Designing a minibinder against a Corallococcus SRPBCC domain-containing protein

A binder for this site on the SRPBCC domain-containing protein from Corallococcus must cover a few hydrophobic side chains while accommodating the many polar and charged groups around them. Burying nonpolar surface is generally favorable, but each polar group taken out of water needs a new partner at the proper distance and angle. The structures and outcomes described here all come from a model that predicts structure, and none has been tested experimentally.

Target sequence: MPRPHSLTLQRQLSATAEEAFDFWVNPSKVASWWGPNAGDTSDVRMLDLRVGGKYRVLTHAPNGDTYDFTGEFRALEPGRKVSFTWEIEKSGPSQVTVTFEEQSGGTRLTLVHEGLQSEQDRDGCIDGWNGALDKLEREARQWASGQGEAPAPP

Starting minibinder, 77 residues: MSEELKKALKKADEEIQGGKYSPMQFHKLVGKKMRKAEIEGNEELYNDLLTIREAGEEAFKKLREEQEEEEEKKENQ

The two are predicted to dock like this:
Amino acid sequence: MPRPHSLTLQRQLSATAEEAFDFWVNPSKVASWWGPNAGDTSDVRMLDLRVGGKYRVLTHAPNGDTYDFTGEFRALEPGRKVSFTWEIEKSGPSQVTVTFEEQSGGTRLTLVHEGLQSEQDRDGCIDGWNGALDKLEREARQWASGQGEAPAPP
Amino acid sequence: MSEELKKALKKADEEIQGGKYSPMQFHKLVGKKMRKAEIEGNEELYNDLLTIREAGEEAFKKLREEQEEEEEKKENQ
Repeated sequence: MPRPHSLTLQRQLSATAEEAFDFWVNPSKVASWWGPNAGDTSDVRMLDLRVGGKYRVLTHAPNGDTYDFTGEFRALEPGRKVSFTWEIEKSGPSQVTVTFEEQSGGTRLTLVHEGLQSEQDRDGCIDGWNGALDKLEREARQWASGQGEAPAPP
Repeated sequence: MSEELKKALKKADEEIQGGKYSPMQFHKLVGKKMRKAEIEGNEELYNDLLTIREAGEEAFKKLREEQEEEEEKKENQ
């Protein structure tokens, strides 16, 4: 029996649950925040948005490093849940589930990442997801304040 | 198989068995080298790195199987 490792992270976003979900499934929005580091640029090479559809994101770090993320969607419930397999550099698949719960003033995002092969990989993913989620929080806030629908008048 | 590839395979196996890399760390290291080789058009190095990646996957599988066997023995005591 393998010794699976897991992590759970939670974030509060300044977006509706539907808007937060869109940041995970819309290629242009995914590209704006995906990747562990603040200066990363991400290129969504494939995103087949259906259960069983595959995705590939190629992330370029400022230092010249490149990270190849791949996986397959396992659940797509607009405004509630997205789940997918995840691996970096063909390291072996693991499972990510993201849920969205609308609350007063925004949406609580919960990310559960399971099936990691070691504590070291789990700890590295905690750091990587925290870096990516910091960017997601910023992008969602900016969208709500200036890039999303304008408030009623002027 | 070249003598340089044989040496690299042995070194990778020893480093993995000695705990130098997690699976993700190993794959990121090899992937970086493979991407560089691909950009430079060095097909021989790229193919050698594919072989090294496959050997590393087998080494990590062996480590997991050994850990599972040890855990089963402890549970049965």

In the starting design, the binder's second helix supplies most of the interface. Its Met24 rests against target Trp86, Ile88, Asp121 and Cys125, and its His27 lies along the target loop from Glu89 to Ser91. Just before this helix, binder Ser22 forms a hydrogen bond to target Asp121, while the third helix reaches target Lys90, Gln117 and the amino terminus. Each mutant is built from the best design so far, called the incumbent, and is compared with it. Mutations are carried forward only when the mutant replaces the incumbent.

(1) Mutating His27 to Phe and Arg53 to His is disfavored by the calculation. In the incumbent, binder His27 forms hydrogen bonds to the backbone of target Glu89 and Lys90, and binder Arg53 leans on that same lysine. Phenylalanine keeps a flat ring but lacks the nitrogens needed for these bonds. This is a plausible cost, although the mutant has no reliable placement and the two mutations cannot be separated.

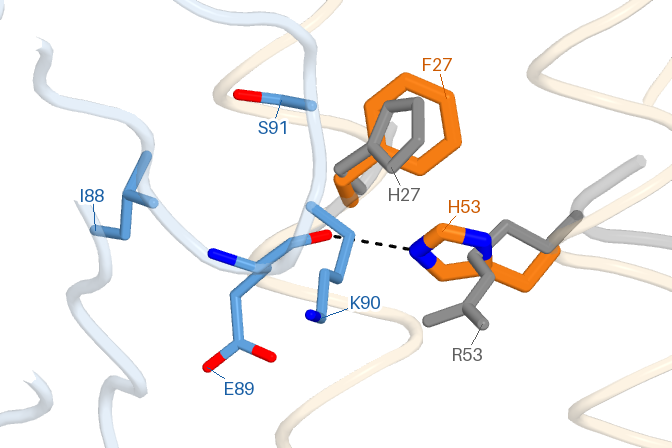
His27 to Phe and Arg53 to His beside target Ile88 to Ser91, with old side chains gray, new ones orange and target residues blue. Only one of the repeated predictions is pictured each time, with dashes for its possible hydrogen bonds; a bond that most other predictions lack is treated as absent in the text.

(2) Glu57 to Ser, in the third helix, has a strongly negative predicted effect. The glutamate only grazes target Lys90, yet the mutant cannot be positioned with confidence, so the contacts do not explain the result. Serine's low helix propensity may contribute.

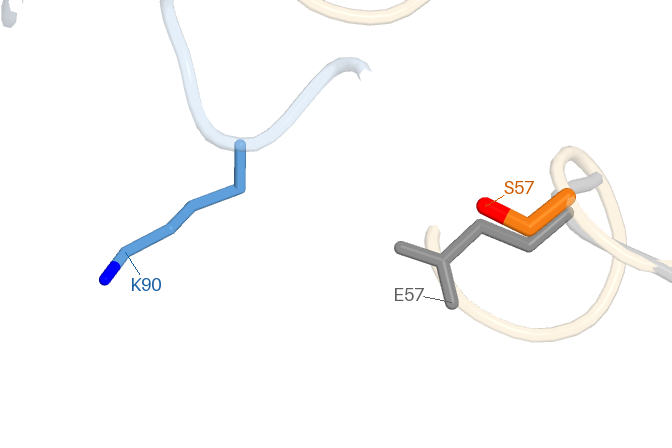
Glu57 to Ser near target Lys90, with the mutant superimposed on the incumbent's pose.

(3) Glu72 to Arg leaves the prediction essentially unchanged, and the incumbent stands. Near the end of the third helix, the glutamate brushes target Met1, and the arginine finds no lasting partner. Tolerance of a charge reversal suggests a position facing mostly solvent.

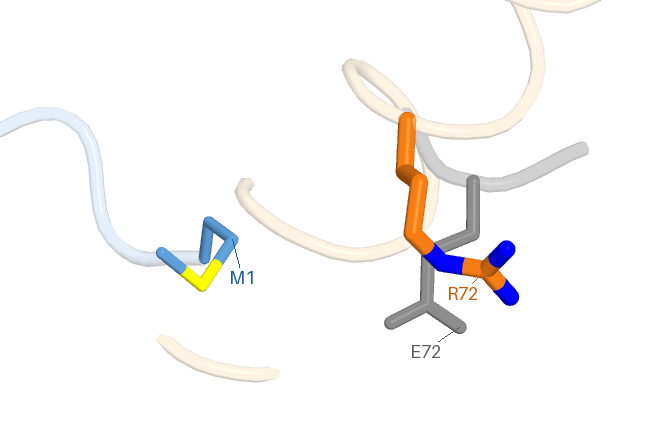
Glu72 to Arg, shown with target Met1.

(4) The combination of His27 to Asp and Glu71 to Asp is strongly disfavored. Binder Glu71, in the third helix, has no stable target contact, so suspicion falls on position 27, without proof. Aspartate cannot ordinarily donate a hydrogen bond to the loop backbone, and it would bring negative charge close to target Glu89. No dependable binding mode emerges.

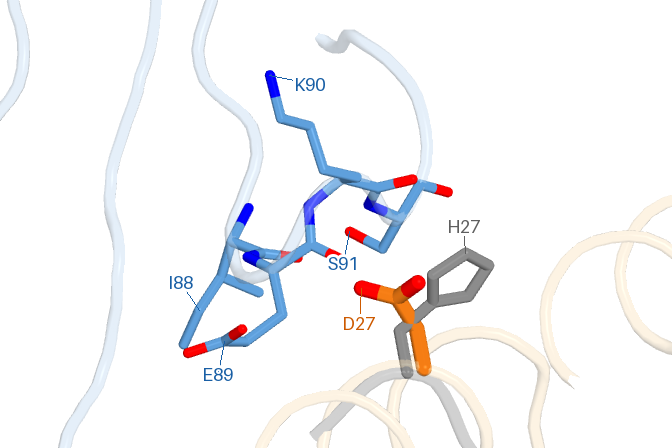
His27 to Asp, overlaid on the incumbent's pose beside target Ile88, Glu89, Lys90 and Ser91.

(5) For Arg35 to His together with Lys61 to Glu, the predicted effect is positive, and this mutant becomes the incumbent. In the second helix, His35 keeps the arginine's contact with target Thr66 and adds packing and a hydrogen bond to target Glu89. Binder Glu71 also settles against target Pro2. Position 61, in the third helix, has no persistent target contact with either side chain. The compact, polar ring is therefore the likelier source of the gain, though it is not tested alone.

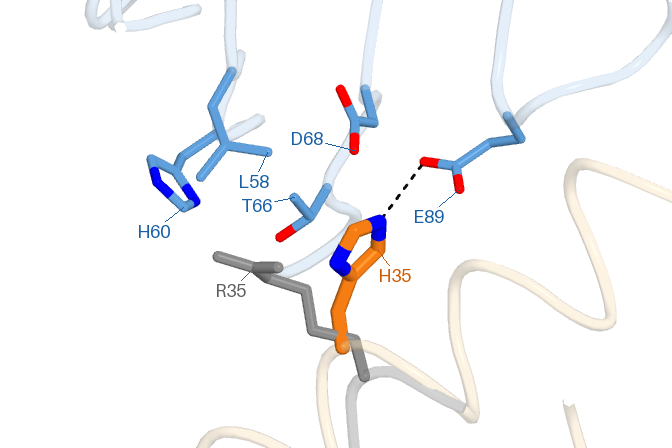
Arg35 to His among target Leu58, His60, Thr66, Asp68 and Glu89.

(6) Pro23 to Ser with Glu57 to Ala is favored by the calculation, and both mutations are carried forward. At the start of the second helix, proline simply rests on target Gln117, whereas serine forms hydrogen bonds to Gln117 and the backbone of target Ser91. Binder Arg64 gains packing against Gln117, while binder His27 loses its bond to the Glu89 backbone. Ala57 gives up the faint contact with target Lys90. The new polar bonds may explain the gain, and alanine suits a helix better than the serine of mutant 2, but neither contribution is isolated.

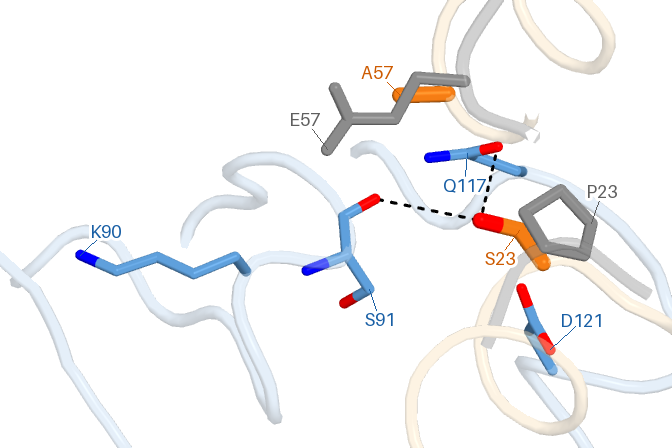
Pro23 to Ser and Glu57 to Ala with target Lys90, Ser91, Gln117 and Asp121.

(7) Changing Phe60 to Tyr and Glu68 to Arg, both in the third helix, has a large negative predicted effect. Phe60 lightly touches target Gln117, and Glu68 lies against target Pro2. The mutant's placement is too uncertain to show whether the added hydroxyl, the reversed charge or both are responsible.

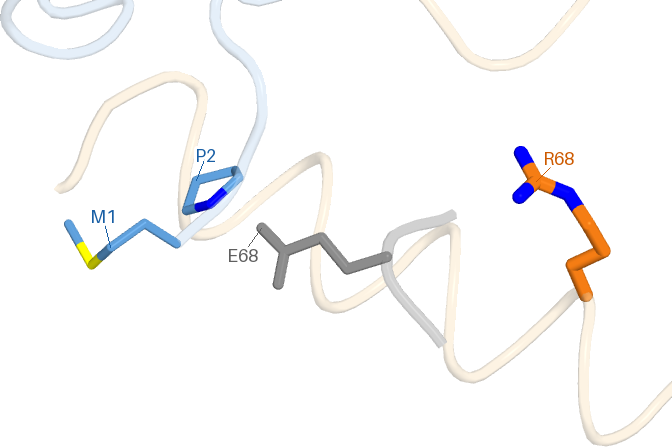
Glu68 to Arg near target Met1 and Pro2, superimposed on the incumbent's pose.

(8) Arg64 to Ser is about neutral in the calculation and is not retained. Shortening this third-helix side chain removes its hydrogen bond and packing with target Gln117, leaving a glancing contact with target Pro2. Meanwhile, binder Glu68 gains packing on target Met1 and a hydrogen bond to its backbone, which may offset the loss.

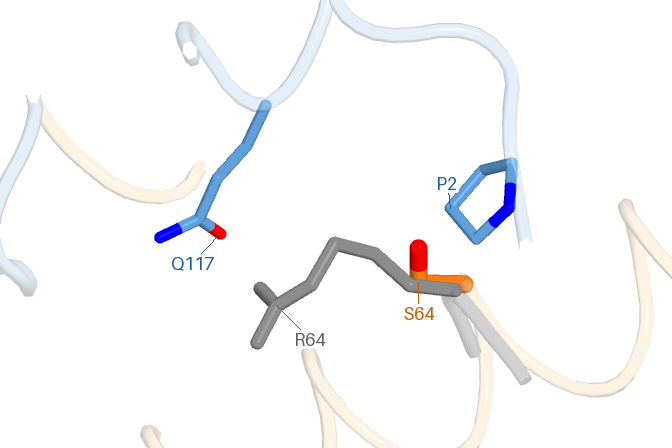
Arg64 to Ser with target Pro2 and Gln117.

(9) The mutant carrying Ser22 to Ala and Lys28 to Arg is heavily disfavored. Alanine lacks the hydroxyl with which Ser22 can bond to target Asp121. In the second helix, arginine preserves the charge of Lys28 but brings a broader end group to target Tyr67 and Ile88. Either change could disturb the fit, and no trustworthy complex is available to distinguish them.

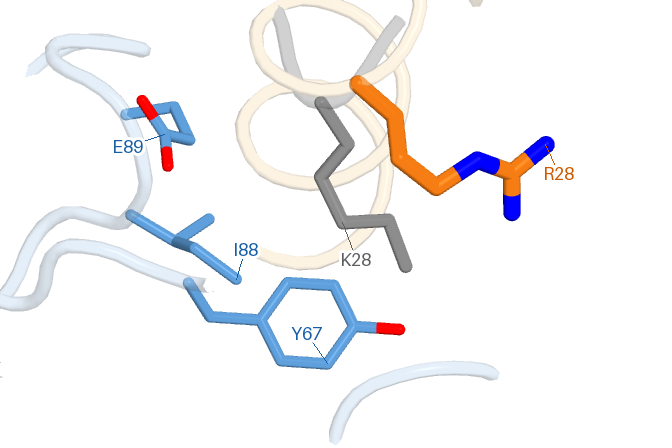
Lys28 to Arg, overlaid on the incumbent's pose near target Tyr67, Ile88 and Glu89.

(10) With Gln25 to Val and Arg53 to Ile, the predicted effect is sharply negative. Gln25, in the second helix, skims target Gln120 and Asp121, while Arg53 reaches target Lys90 from the third. Both replacements are shorter, nonpolar and β-branched, which could cost reach and helix stability. This remains an inference, since the mutant's binding mode is unresolved.

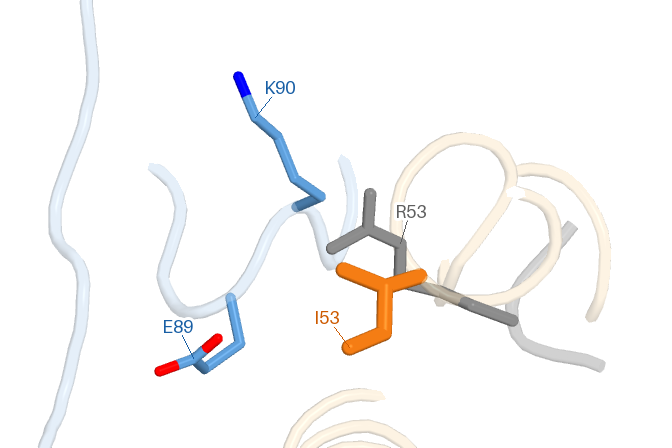
Arg53 to Ile beside target Glu89 and Lys90, placed in the incumbent's pose.

(11) Lys28 to Val paired with Phe60 to Trp is strongly disfavored by the calculation. Valine still contacts target Tyr67 and Ile88, but tryptophan loses the phenylalanine's light touch on target Gln117. Binder Ser23 and Arg64 both lose their hydrogen bonds to Gln117, and Arg64 its packing as well. A new salt bridge from binder Arg53 to target Glu89 apparently does not compensate.

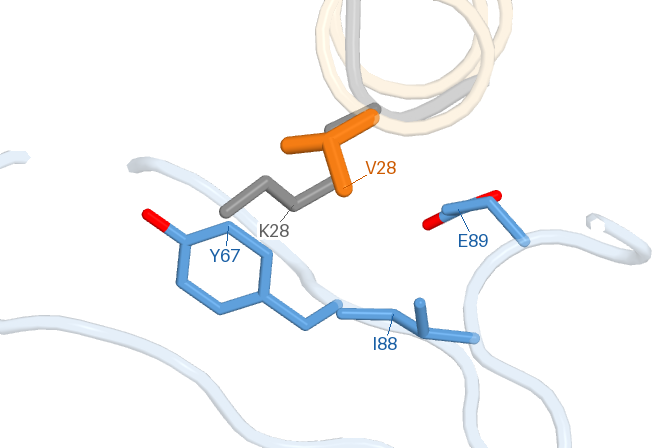
Lys28 to Val with target Tyr67, Ile88 and Glu89.

(12) Mutating His27 to Tyr and Lys28 to Ile gives a strongly negative predicted effect. Tyrosine is probably too long to reproduce the histidine's bond to the backbone of target Lys90, and isoleucine puts a branched, uncharged group where lysine lies over target Tyr67 and Ile88. The model cannot place this mutant reliably, and the share of each mutation is unknown.

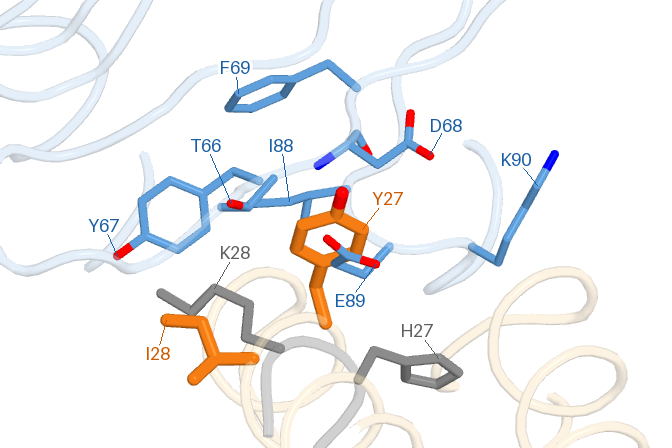
His27 to Tyr and Lys28 to Ile, overlaid on the incumbent's pose near target Thr66 to Phe69 and Ile88 to Lys90.

(13) Ser22 to Tyr with His27 to Lys is disfavored by a wide margin. A bulky ring replaces the small serine next to target Gln120 and Asp121, and a flexible cation replaces the histidine next to target Lys90. Crowding and charge repulsion are both possible, but the predicted complex is too uncertain to confirm either.

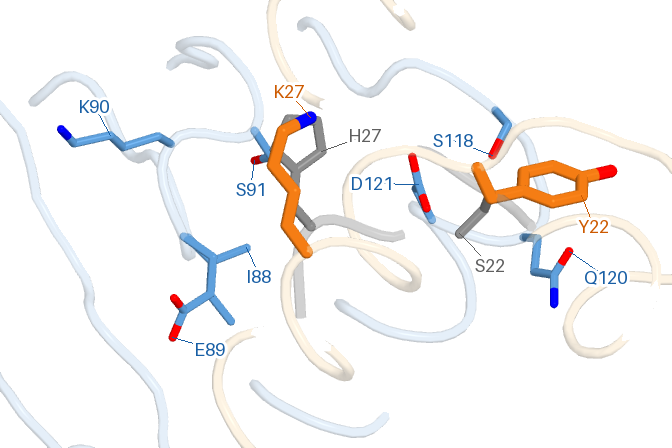
Ser22 to Tyr and His27 to Lys with target Ile88 to Ser91, Ser118, Gln120 and Asp121.

(14) For Lys32 to Met, in the second helix, the predicted effect is large and negative. Methionine is similar in length and still lies against target Asp65, but the lysine's salt bridge to that residue disappears. Because this mutation stands alone and preserves the packing, it points to the charge pair as the important feature.

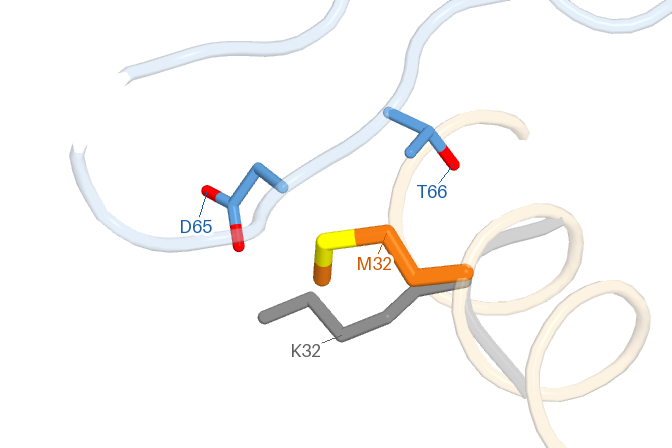
Lys32 to Met beside target Asp65 and Thr66.

(15) Ser23 to Glu combined with Arg53 to His is strongly disfavored. Glutamate is longer than serine and lacks its donor hydroxyl, so it would be unlikely to keep the same bonds to target Ser91 and Gln117. Histidine may fall short of the arginine's contact with target Lys90. As in mutant 1, His53 appears with another mutation in a poorly determined complex, leaving its own cost unknown.

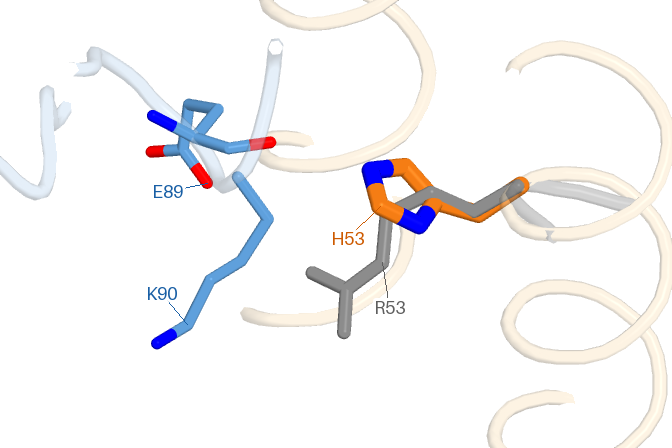
Arg53 to His near target Glu89 and Lys90, superimposed on the incumbent's pose.

(16) Lys28 to Leu has a strongly negative predicted effect. Leucine maintains contact with target Tyr67 and Ile88, yet binder Ser23 and Arg64 lose their hydrogen bonds to target Gln117, as in mutant 11. A change at position 28 is thus sufficient to disturb another part of the modelled interface. Lysine's slender shape or its charge may help set the angle at which the helix lies.

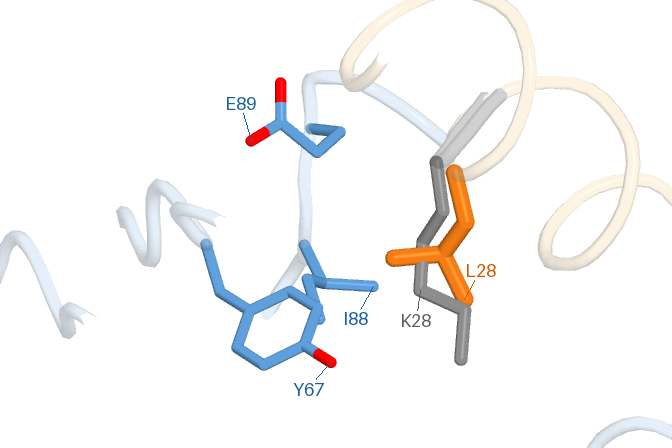
Lys28 to Leu with target Tyr67, Ile88 and Glu89.

(17) The pairing of Phe60 to Leu and Glu68 to Phe is heavily disfavored by the calculation. The original side chains make only a marginal contact with target Gln117 and a packing contact with target Pro2, respectively, which hardly explains why the mutant has no well-defined placement. Phe60 might support the binder's own fold, but it is never mutated alone.

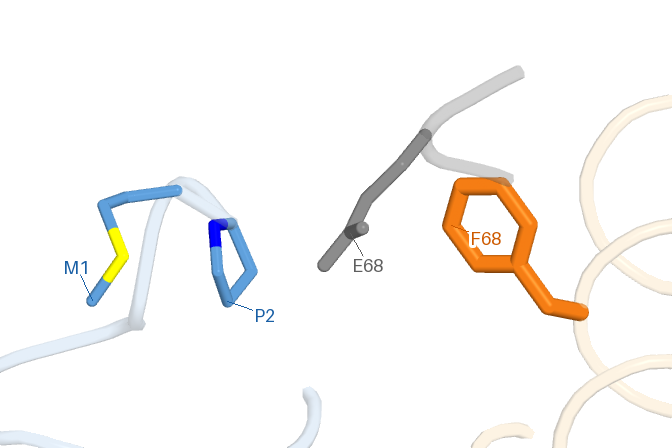
Glu68 to Phe, placed in the incumbent's pose beside target Met1 and Pro2.

(18) Ile39 to Ala is favored by the calculation and gives a new incumbent. Neither side chain at this second-helix position makes lasting contact with the target, but binder His27 regains its hydrogen bond to the backbone of target Glu89. The effect appears indirect, perhaps because the small, helix-favoring alanine lets the helix seat better.

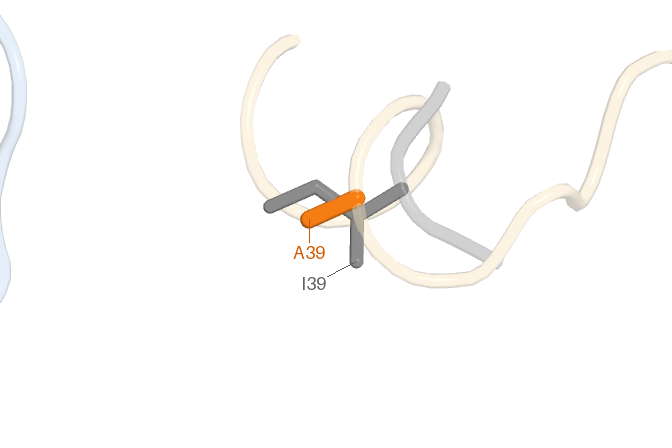
Ile39 to Ala, with no target residue near enough to be drawn.

Mutant 18 is the best design overall and is strongly favored over the starting design by the calculation. It carries Pro23 to Ser, Arg35 to His, Ile39 to Ala, Glu57 to Ala and Lys61 to Glu, and its interface is predicted with confidence.

Final sequence: MSEELKKALKKADEEIQGGKYSSMQFHKLVGKKMHKAEAEGNEELYNDLLTIREAGAEAFEKLREEQEEEEEKKENQ

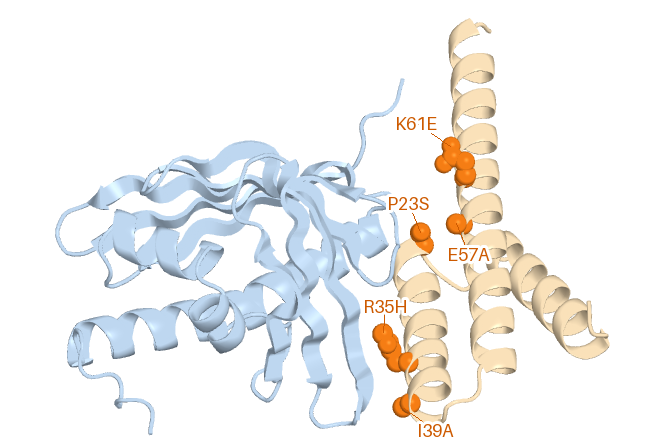
The final complex, with the target pale blue, the binder pale orange and side chains that differ from the start shown as orange spheres.

Against this target, the predictions favor a hydrophobic anchor surrounded by closely fitted polar side chains. Binder Met24 provides the anchor at target Trp86, Ile88 and Cys125, although no mutant tests it. Beside it, small hydroxyl residues at binder positions 22 and 23 bond to target Asp121 and Gln117. Histidine at 27 engages the backbone of target Glu89 and Lys90, and histidine at 35 spans target Thr66 and Glu89. Single mutations give the clearest support for lysine at 28, over target Ile88, and a positive charge at 32, opposite target Asp65. From the third helix, Arg53 contacts target Lys90, while the bond from Arg64 to target Gln117 appears dispensable.

The predictions argue against trading these lysines for hydrophobic residues, even when packing survives. They also disfavor every mutant that replaces binder Ser22, His27, Arg53 or Phe60, though that evidence comes only from paired mutations. Outside the main contacts, they favor alanine at 39, accommodate it at 57 and disfavor serine there, suggesting that the helices presenting the interface deserve as much care as the side chains that touch the target.